# Design review: a nanobody against XisI

The site on XisI, a protein from Cyanobacteriota, poses a problem of mixed chemistry. Its helices carry many acidic side chains interspersed with aliphatic ones, along with an occasional arginine and an adjoining loop. A binder has to cover nonpolar surface while leaving nearby charges and backbone groups either paired or in water.

Target sequence: MDSLERYKQIVMDLLNDYANIPIANEIDIHNEVLFDNTHNRYILLSLGWSKGQRIHHIVMHIDIIDGQVWIQANNTDRLIAEELVEIGIPAKDIVLGLQSPEVRPHTGYGDSHASQQHTPLSA

Starting nanobody, 121 residues: EVQLVESGGRLVRTGGSLRLSCAASGRTSSIFGTGWFRQAPGKEREVVAAIGPRSGHTWHADFVKGRFTISRDNAKNTVYLQMNSLKPEDTAVYYCAARDRAGDIDDMDYWGQGTQVTVSS

Structure prediction before any mutation:
């Protein structure tokens, strides 16, 4: 199994684990996953109704782009980049897409391949 | 140092079930990732399942999905592999492995001795 297929499975399993957590005291709210394996886009949504108000928002958004796992949104208190590393995705293959390009080199995670076109090789 | 000891391997019939255990000792607080691997005679070792010891999130290889489940008991420093609907193709030595740093799922630092699982027709 190549790393792309393994990364897809890890991401889907992680989001499904979060989707299966019951929401205490909220009968009409649930988590739902949307997976696009053609374009490698993975979304966890929370939706429903609470006290007459519509709930509909992205909880987590993860893409796989050029062999790297991009965390595009995380509206939880969970450190999902660390959780992905625990399962066995190397930090260089995780990009914090929710951080600006200027911040990413300082995070200890990967940077996009395109951001390296103006950086000479170190001696 | 981390020491890993597998147990629970034995002969079972096709369709049977078995639970493997992996007891960890030593510097168990340094364990960053844990997994089960298997190696059949004449084949390369392959990853079966992985678990994040702090997060509890899991991954399973496609060839065992729906049949095998990795789990943990942190109070006992033990990781399990529940194996259901066993097939002759599951016959292998099963290894528990751990890493103490970030890395690829296959990049493990510590290995147990292995436990033999044999599935008869």
């Amino acid at each position: 199994m190549d790393s792309l297929e393994r990364y897809k499975q890890i991401v889907m399993d992680l989001l499904n684990d979060y989707a299966n957590i019951p929401i205490a005291n909220e009968i009409d709210i649930h988590n739902e996953v949307l997976f696009d394996n053609t374009h490698n886009r993975y979304i966890l949504l929370s939706l429903g109704w609470s006290k007459g108000q519509r709930i509909h928002h992205i909880v987590m958004h993860i893409d796989i782009i050029d062999g790297q796992v991009w965390i595009q949104a995380n509206n939880t208190d969970r450190l999902i980049a660390e959780e992905l590393v625990e399962i066995g995705i190397p930090a260089k293959d995780i990009v914090l897409g929710l951080q600006s390009p200027e911040v990413r080199p300082h995070t200890g995670y990967g940077d996009s391949h395109a951001s390296q076109q103006h950086t000479p090789l170190s001696a | 140092e981390v020491q890993l000891v597998e147990s629970g391997g034995r002969l079972v019939r096709t369709g049977g079930s078995l639970r493997l255990s992996c007891a960890a000792s030593g510097r168990t607080s340094s364990i960053f990732g844990t997994g089960w691997f298997r190696q059949a005679p004449g084949k390369e070792r392959e990853v079966v399942a992985a678990i994040g010891p702090r997060s509890g999130h899991t991954w399973h290889a496609d060839f065992v999905k729906g049949r095998f489940t990795i789990s943990r008991d942190n109070a006992k420093n033990t990781v399990y592999l529940q194996m259901n609907s066993l097939k002759p193709e599951d016959t292998a030595v099963y290894y528990c492995a751990a890493r103490d740093r970030a890395g690829d799922i296959d990049d493990m630092d510590y290995w147990g001795q292995g436990t033999q699982v044999t599935v008869s027709s």

Numbering is sequential along each chain and follows no antibody scheme. All structures and binding changes were predicted by computation, and none was confirmed by measurement.

At the start, the nanobody's CDR2 lay against the target's helices, with Arg54 and Ser55 at target Glu86, and His57 and Trp59 on mixed polar and nonpolar surface. CDR3 reached target Arg6 and the backbone around target Gly88, while CDR1 contributed Phe32. Each step was compared with the baseline, the best design up to that point.

## Step 1: R54Q

The predicted effect of R54Q on affinity was strongly detrimental. Binder Arg54 had rested against target Glu86, and with glutamine no reliable binding arrangement emerged. Glutamine is polar but shorter and uncharged, so the loss of positive charge beside an acidic helix was a plausible cause. The edit was dropped.

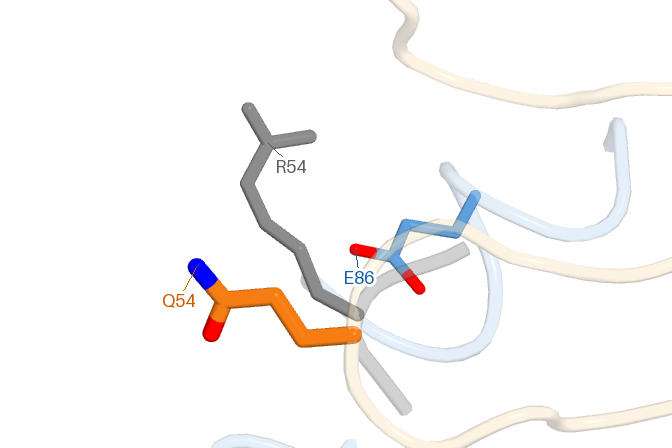
R54Q overlaid on the earlier pose near target Glu86, with the old side chain gray, the new one orange and the target residue blue. Dashes in these pictures mark polar contacts in a single prediction; the discussion ignores those that don't recur across predictions.

## Step 2: D104S

Checked in silico, D104S looked like a wash. In CDR3, Asp104 had formed a salt bridge with target Arg6 and touched target Pro90. Serine kept only the proline contact, and binder Phe32 also lost its contact with target Glu86. The salt bridge apparently added little, as is common when water competes for the charges. Asp104 stayed.

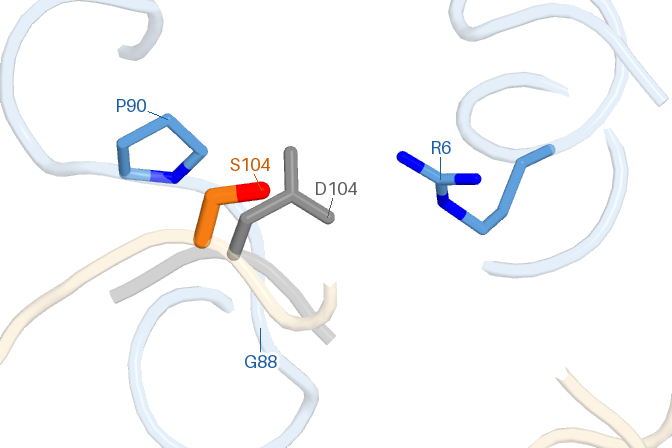
D104S with target Arg6, Gly88 and Pro90.

## Step 3: H57L

Applied to the baseline, H57L was predicted to favor binding. Binder His57 had hydrogen-bonded to target Asp17, Tyr18 and Glu83. Leucine gave up those bonds but stayed against target Leu14, Glu83 and Ile87. A nonpolar side chain may suit this partly aliphatic patch because it avoids the cost of stripping water from a polar ring. H57L entered the baseline.

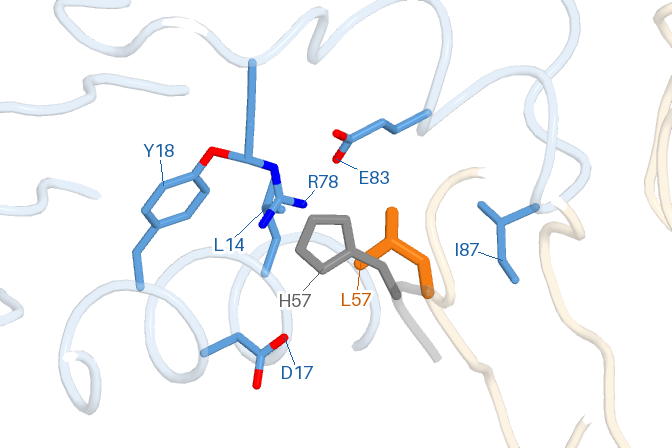
H57L with target Leu14, Asp17, Tyr18, Arg78, Glu83 and Ile87.

## Step 4: D104F

Scoring D104F suggested much poorer predicted binding. An aromatic ring replaced the carboxylate beside target Arg6 and Pro90, and the complex could no longer be modelled with confidence. Since serine had removed the same charge harmlessly, the ring's bulk or hydrophobicity was the likelier problem. The baseline stood.

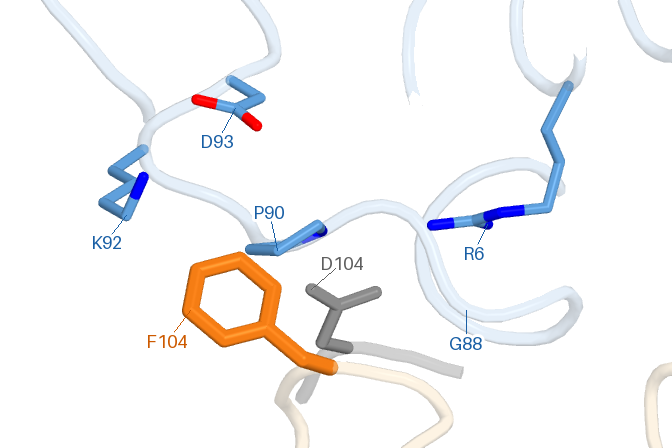
D104F overlaid on the earlier pose, with target Arg6, Gly88, Pro90, Lys92 and Asp93.

## Step 5: F32I

Per the model, F32I probably enhanced recognition of the target. In CDR1, Phe32 had leaned on target Val85, whereas isoleucine only grazed target Val85 and Glu86. Meanwhile, binder Arg54 gained a salt bridge to target Glu82. The benefit may have been indirect, with the smaller side chain letting CDR2 settle against the acidic helix. F32I was carried forward.

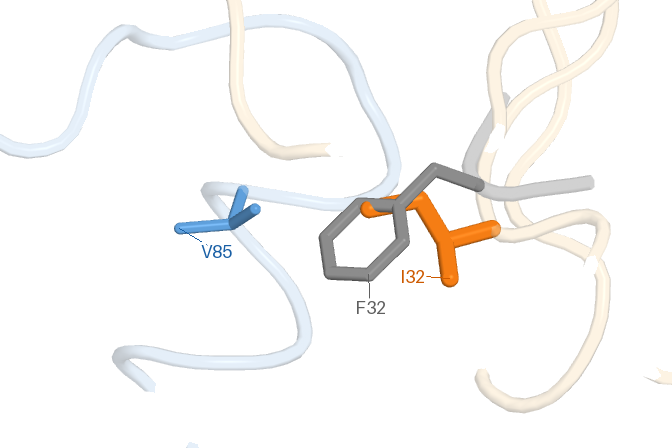
F32I with target Val85.

## Step 6: R54Y

The computed effect of R54Y on affinity was severely detrimental. In this baseline, binder Arg54 formed salt bridges with target Glu82 and Glu86, plus a backbone hydrogen bond to the latter. The tyrosine variant had no dependable pose, suggesting that size and a hydroxyl could not replace the charge. Arginine was retained.

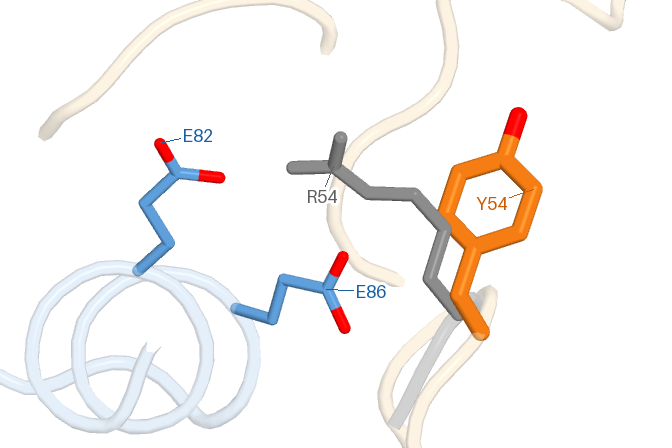
R54Y overlaid on the earlier pose, with target Glu82 and Glu86.

## Step 7: R54D

In silico, R54D looked like a major downgrade. It put a negative charge where arginine had paired with target Glu82 and Glu86, and the nanobody's placement became uncertain. Repulsion may have compounded the loss of those pairings. The edit was set aside.

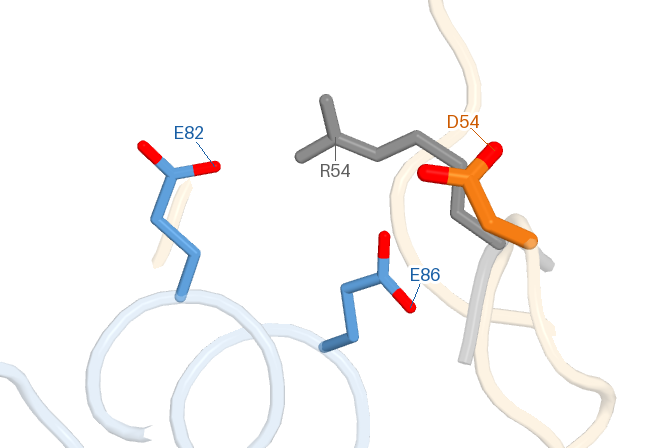
R54D overlaid on the earlier pose, with target Glu82 and Glu86.

## Step 8: R54T

Introduced into the baseline, R54T was predicted to disfavor binding strongly. Short, neutral threonine could not reproduce the salt bridges to target Glu82 and Glu86, and no convincing complex resulted. Amide, aromatic, acidic and small polar replacements had now fared alike, pointing to a need for arginine's charge, perhaps together with its reach. Arg54 remained.

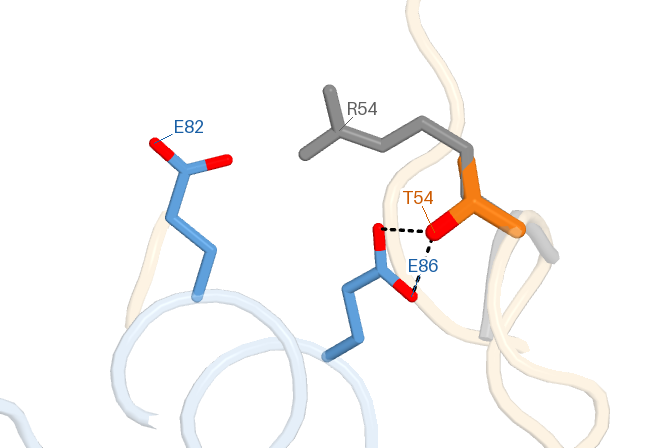
R54T with target Glu82 and Glu86.

## Step 9: S55V

Scoring S55V pointed to far weaker modelled binding. Binder Ser55 had sat against target Glu83 and held target Glu86 through side-chain and backbone hydrogen bonds. With valine, the binding mode was unresolved. Valine removes the hydroxyl and adds a branch, and either could have disturbed this close polar fit. Serine was kept.

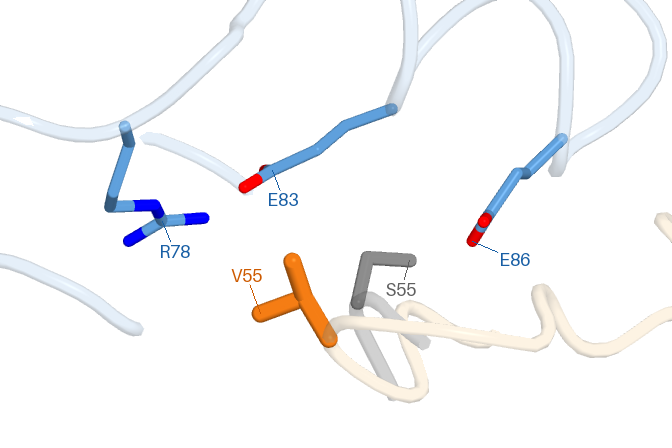
S55V overlaid on the earlier pose, with target Arg78, Glu83 and Glu86.

## Step 10: L57W

Per the model, L57W probably impaired recognition severely. Binder Leu57 had fitted against target Leu14, Glu83 and Ile87, but the tryptophan variant could not be placed reliably. Hydrophobicity alone seemed insufficient, and the indole was likely too large for the space. The baseline was unchanged.

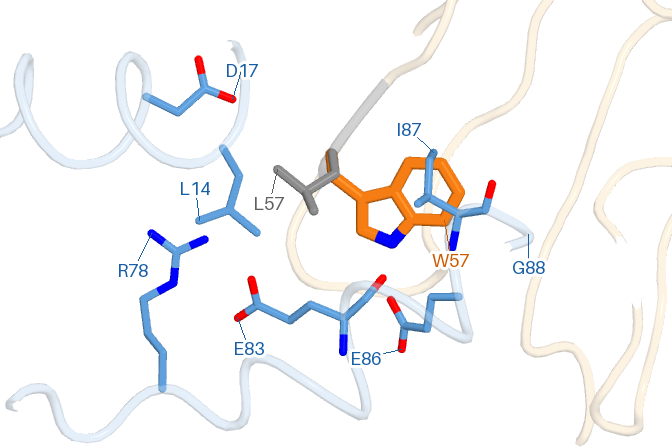
L57W overlaid on the earlier pose, with target Leu14, Asp17, Arg78, Glu83, Glu86, Ile87 and Gly88.

## Step 11: P53A

The expected effect of P53A on affinity was beneficial. In CDR2, Pro53 had simply rested on target Glu86, while alanine made a backbone hydrogen bond to it. Proline lacks an amide hydrogen and restricts the backbone, so replacing it may have supplied a donor or let the loop adjust. P53A joined the baseline.

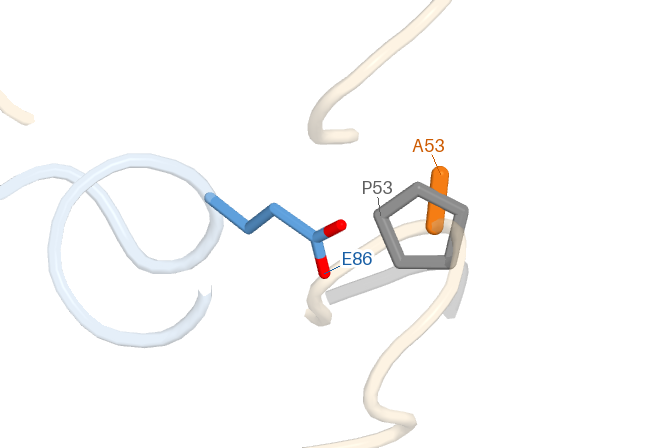
P53A with target Glu86.

## Step 12: L57T

Checked computationally, L57T looked like a downgrade. Threonine hydrogen-bonded to target Glu83 and touched target Ile87, but lost leucine's contact with target Leu14.

The change also spread. Binder Ala53 lost its bond to target Glu86, binder Ala50 replaced Trp59 against target Ile87, and binder Trp59 and Asp62 replaced Lys65 as hydrogen-bond partners of target Gln9. The new contacts apparently did not repay the lost packing and backbone bond. Leucine stayed.

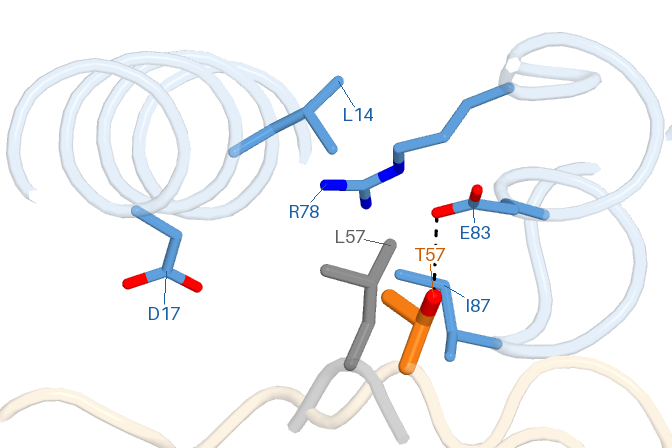
L57T with target Leu14, Asp17, Arg78, Glu83 and Ile87.

## Step 13: L57H

Applied to the baseline, the reversion L57H was predicted to disfavor binding sharply. Histidine regained hydrogen bonds to target Asp17 and Glu83 while still touching target Leu14. As with threonine, however, binder Ala53 lost its bond to target Glu86 and binder Trp59 left target Ile87. A polar residue here seemed to gain local bonds at its neighbors' expense. The reversion was not adopted.

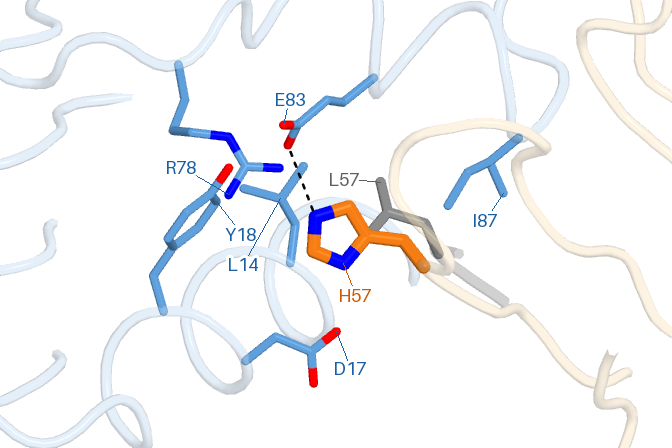
L57H with target Leu14, Asp17, Tyr18, Arg78, Glu83 and Ile87.

## Step 14: G33Y

Scoring G33Y suggested a steep fall in predicted binding. In CDR1, Gly33 had only brushed target Glu86, yet tyrosine left no credible pose. There may have been no room for a ring, or the loop may have needed glycine's backbone freedom. Glycine was retained.

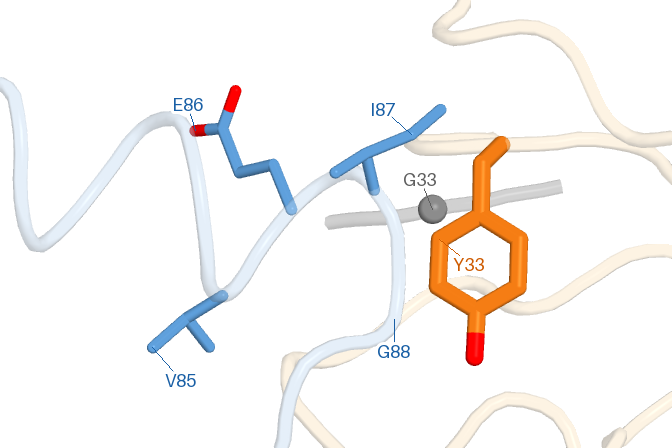
G33Y overlaid on the earlier pose, with target Val85, Glu86, Ile87 and Gly88.

## Step 15: I32V

Per the model, I32V probably left recognition intact. Binder Ile32 had made glancing contact with target Val85 and Glu86, and valine settled against the glutamate. These branched side chains differ by one methylene and appeared interchangeable here. The baseline kept isoleucine.

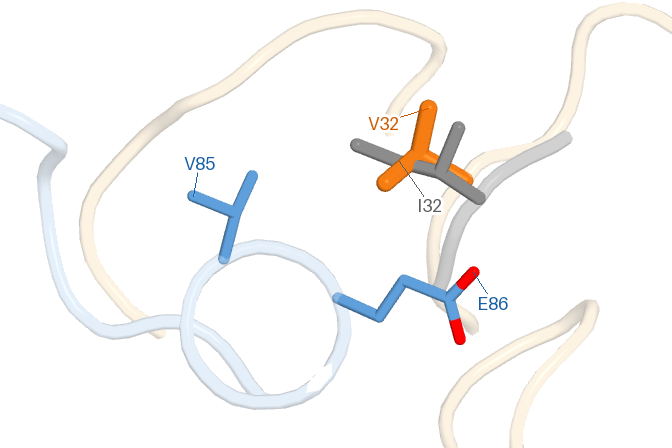
I32V with target Val85 and Glu86.

## Step 16: A53E

No appreciable effect on affinity was expected from A53E. Glutamate preserved alanine's backbone hydrogen bond to target Glu86. Tolerance of an acid so near this acidic helix suggested that binder position 53 worked mainly through its backbone. Alanine stayed.

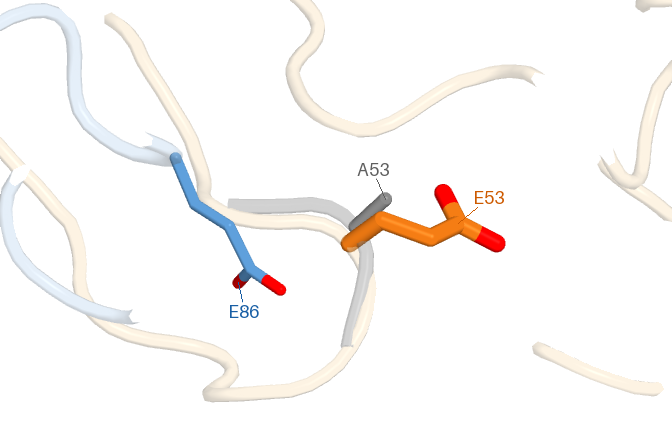
A53E with target Glu86.

## The resulting design

The best design of the series was the baseline set in step 11, carrying F32I, P53A and H57L. Its predicted binding ranked far above that of the start, and its interface was modelled with confidence.

Final sequence: EVQLVESGGRLVRTGGSLRLSCAASGRTSSIIGTGWFRQAPGKEREVVAAIGARSGLTWHADFVKGRFTISRDNAKNTVYLQMNSLKPEDTAVYYCAARDRAGDIDDMDYWGQGTQVTVSS

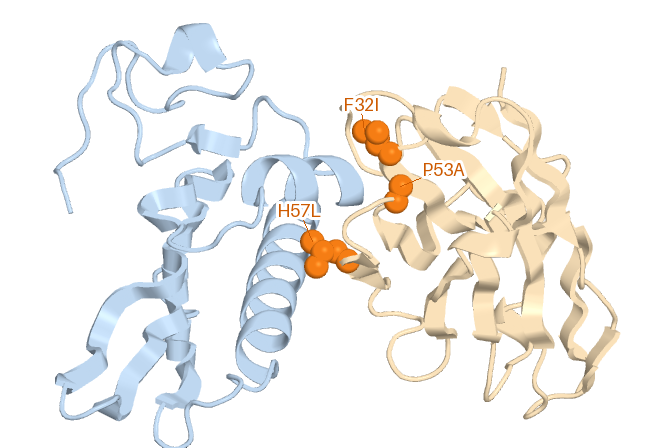
The final complex, with the target pale blue, the binder pale orange and the side chains changed by F32I, P53A and H57L as orange spheres.

## What this target wants from a binder

The predictions favored a CDR2 organized around target Glu86, which was hydrogen-bonded by binder residues 53, 54 and 55. Position 53 did best without proline, accepting alanine or glutamate, and position 55 preferred serine to valine. Arginine at 54 outranked every replacement tried, although its salt bridges were absent from the final model, so charge remained an inferred explanation.

The predictions also favored moderate aliphatic side chains: leucine at binder position 57, against target Leu14 and Glu83, and isoleucine or valine at 32. Binder Trp59 covered target Arg6, Gln9, Ile10 and Ile87, while binder Arg99 and Ile105 bonded to the target backbone at Val85, Glu86 and Gly88. Those binder residues were never edited, so their preferences remained untested.

The edits to avoid on the binder were replacement of Arg54, valine at 55, polar residues at 57, and large aromatics at 33, 57 or 104. Position 104 accepted either aspartate or serine. Overall, the predictions rewarded a close fit and backbone hydrogen bonding more than added bulk or extra side-chain hydrogen bonds.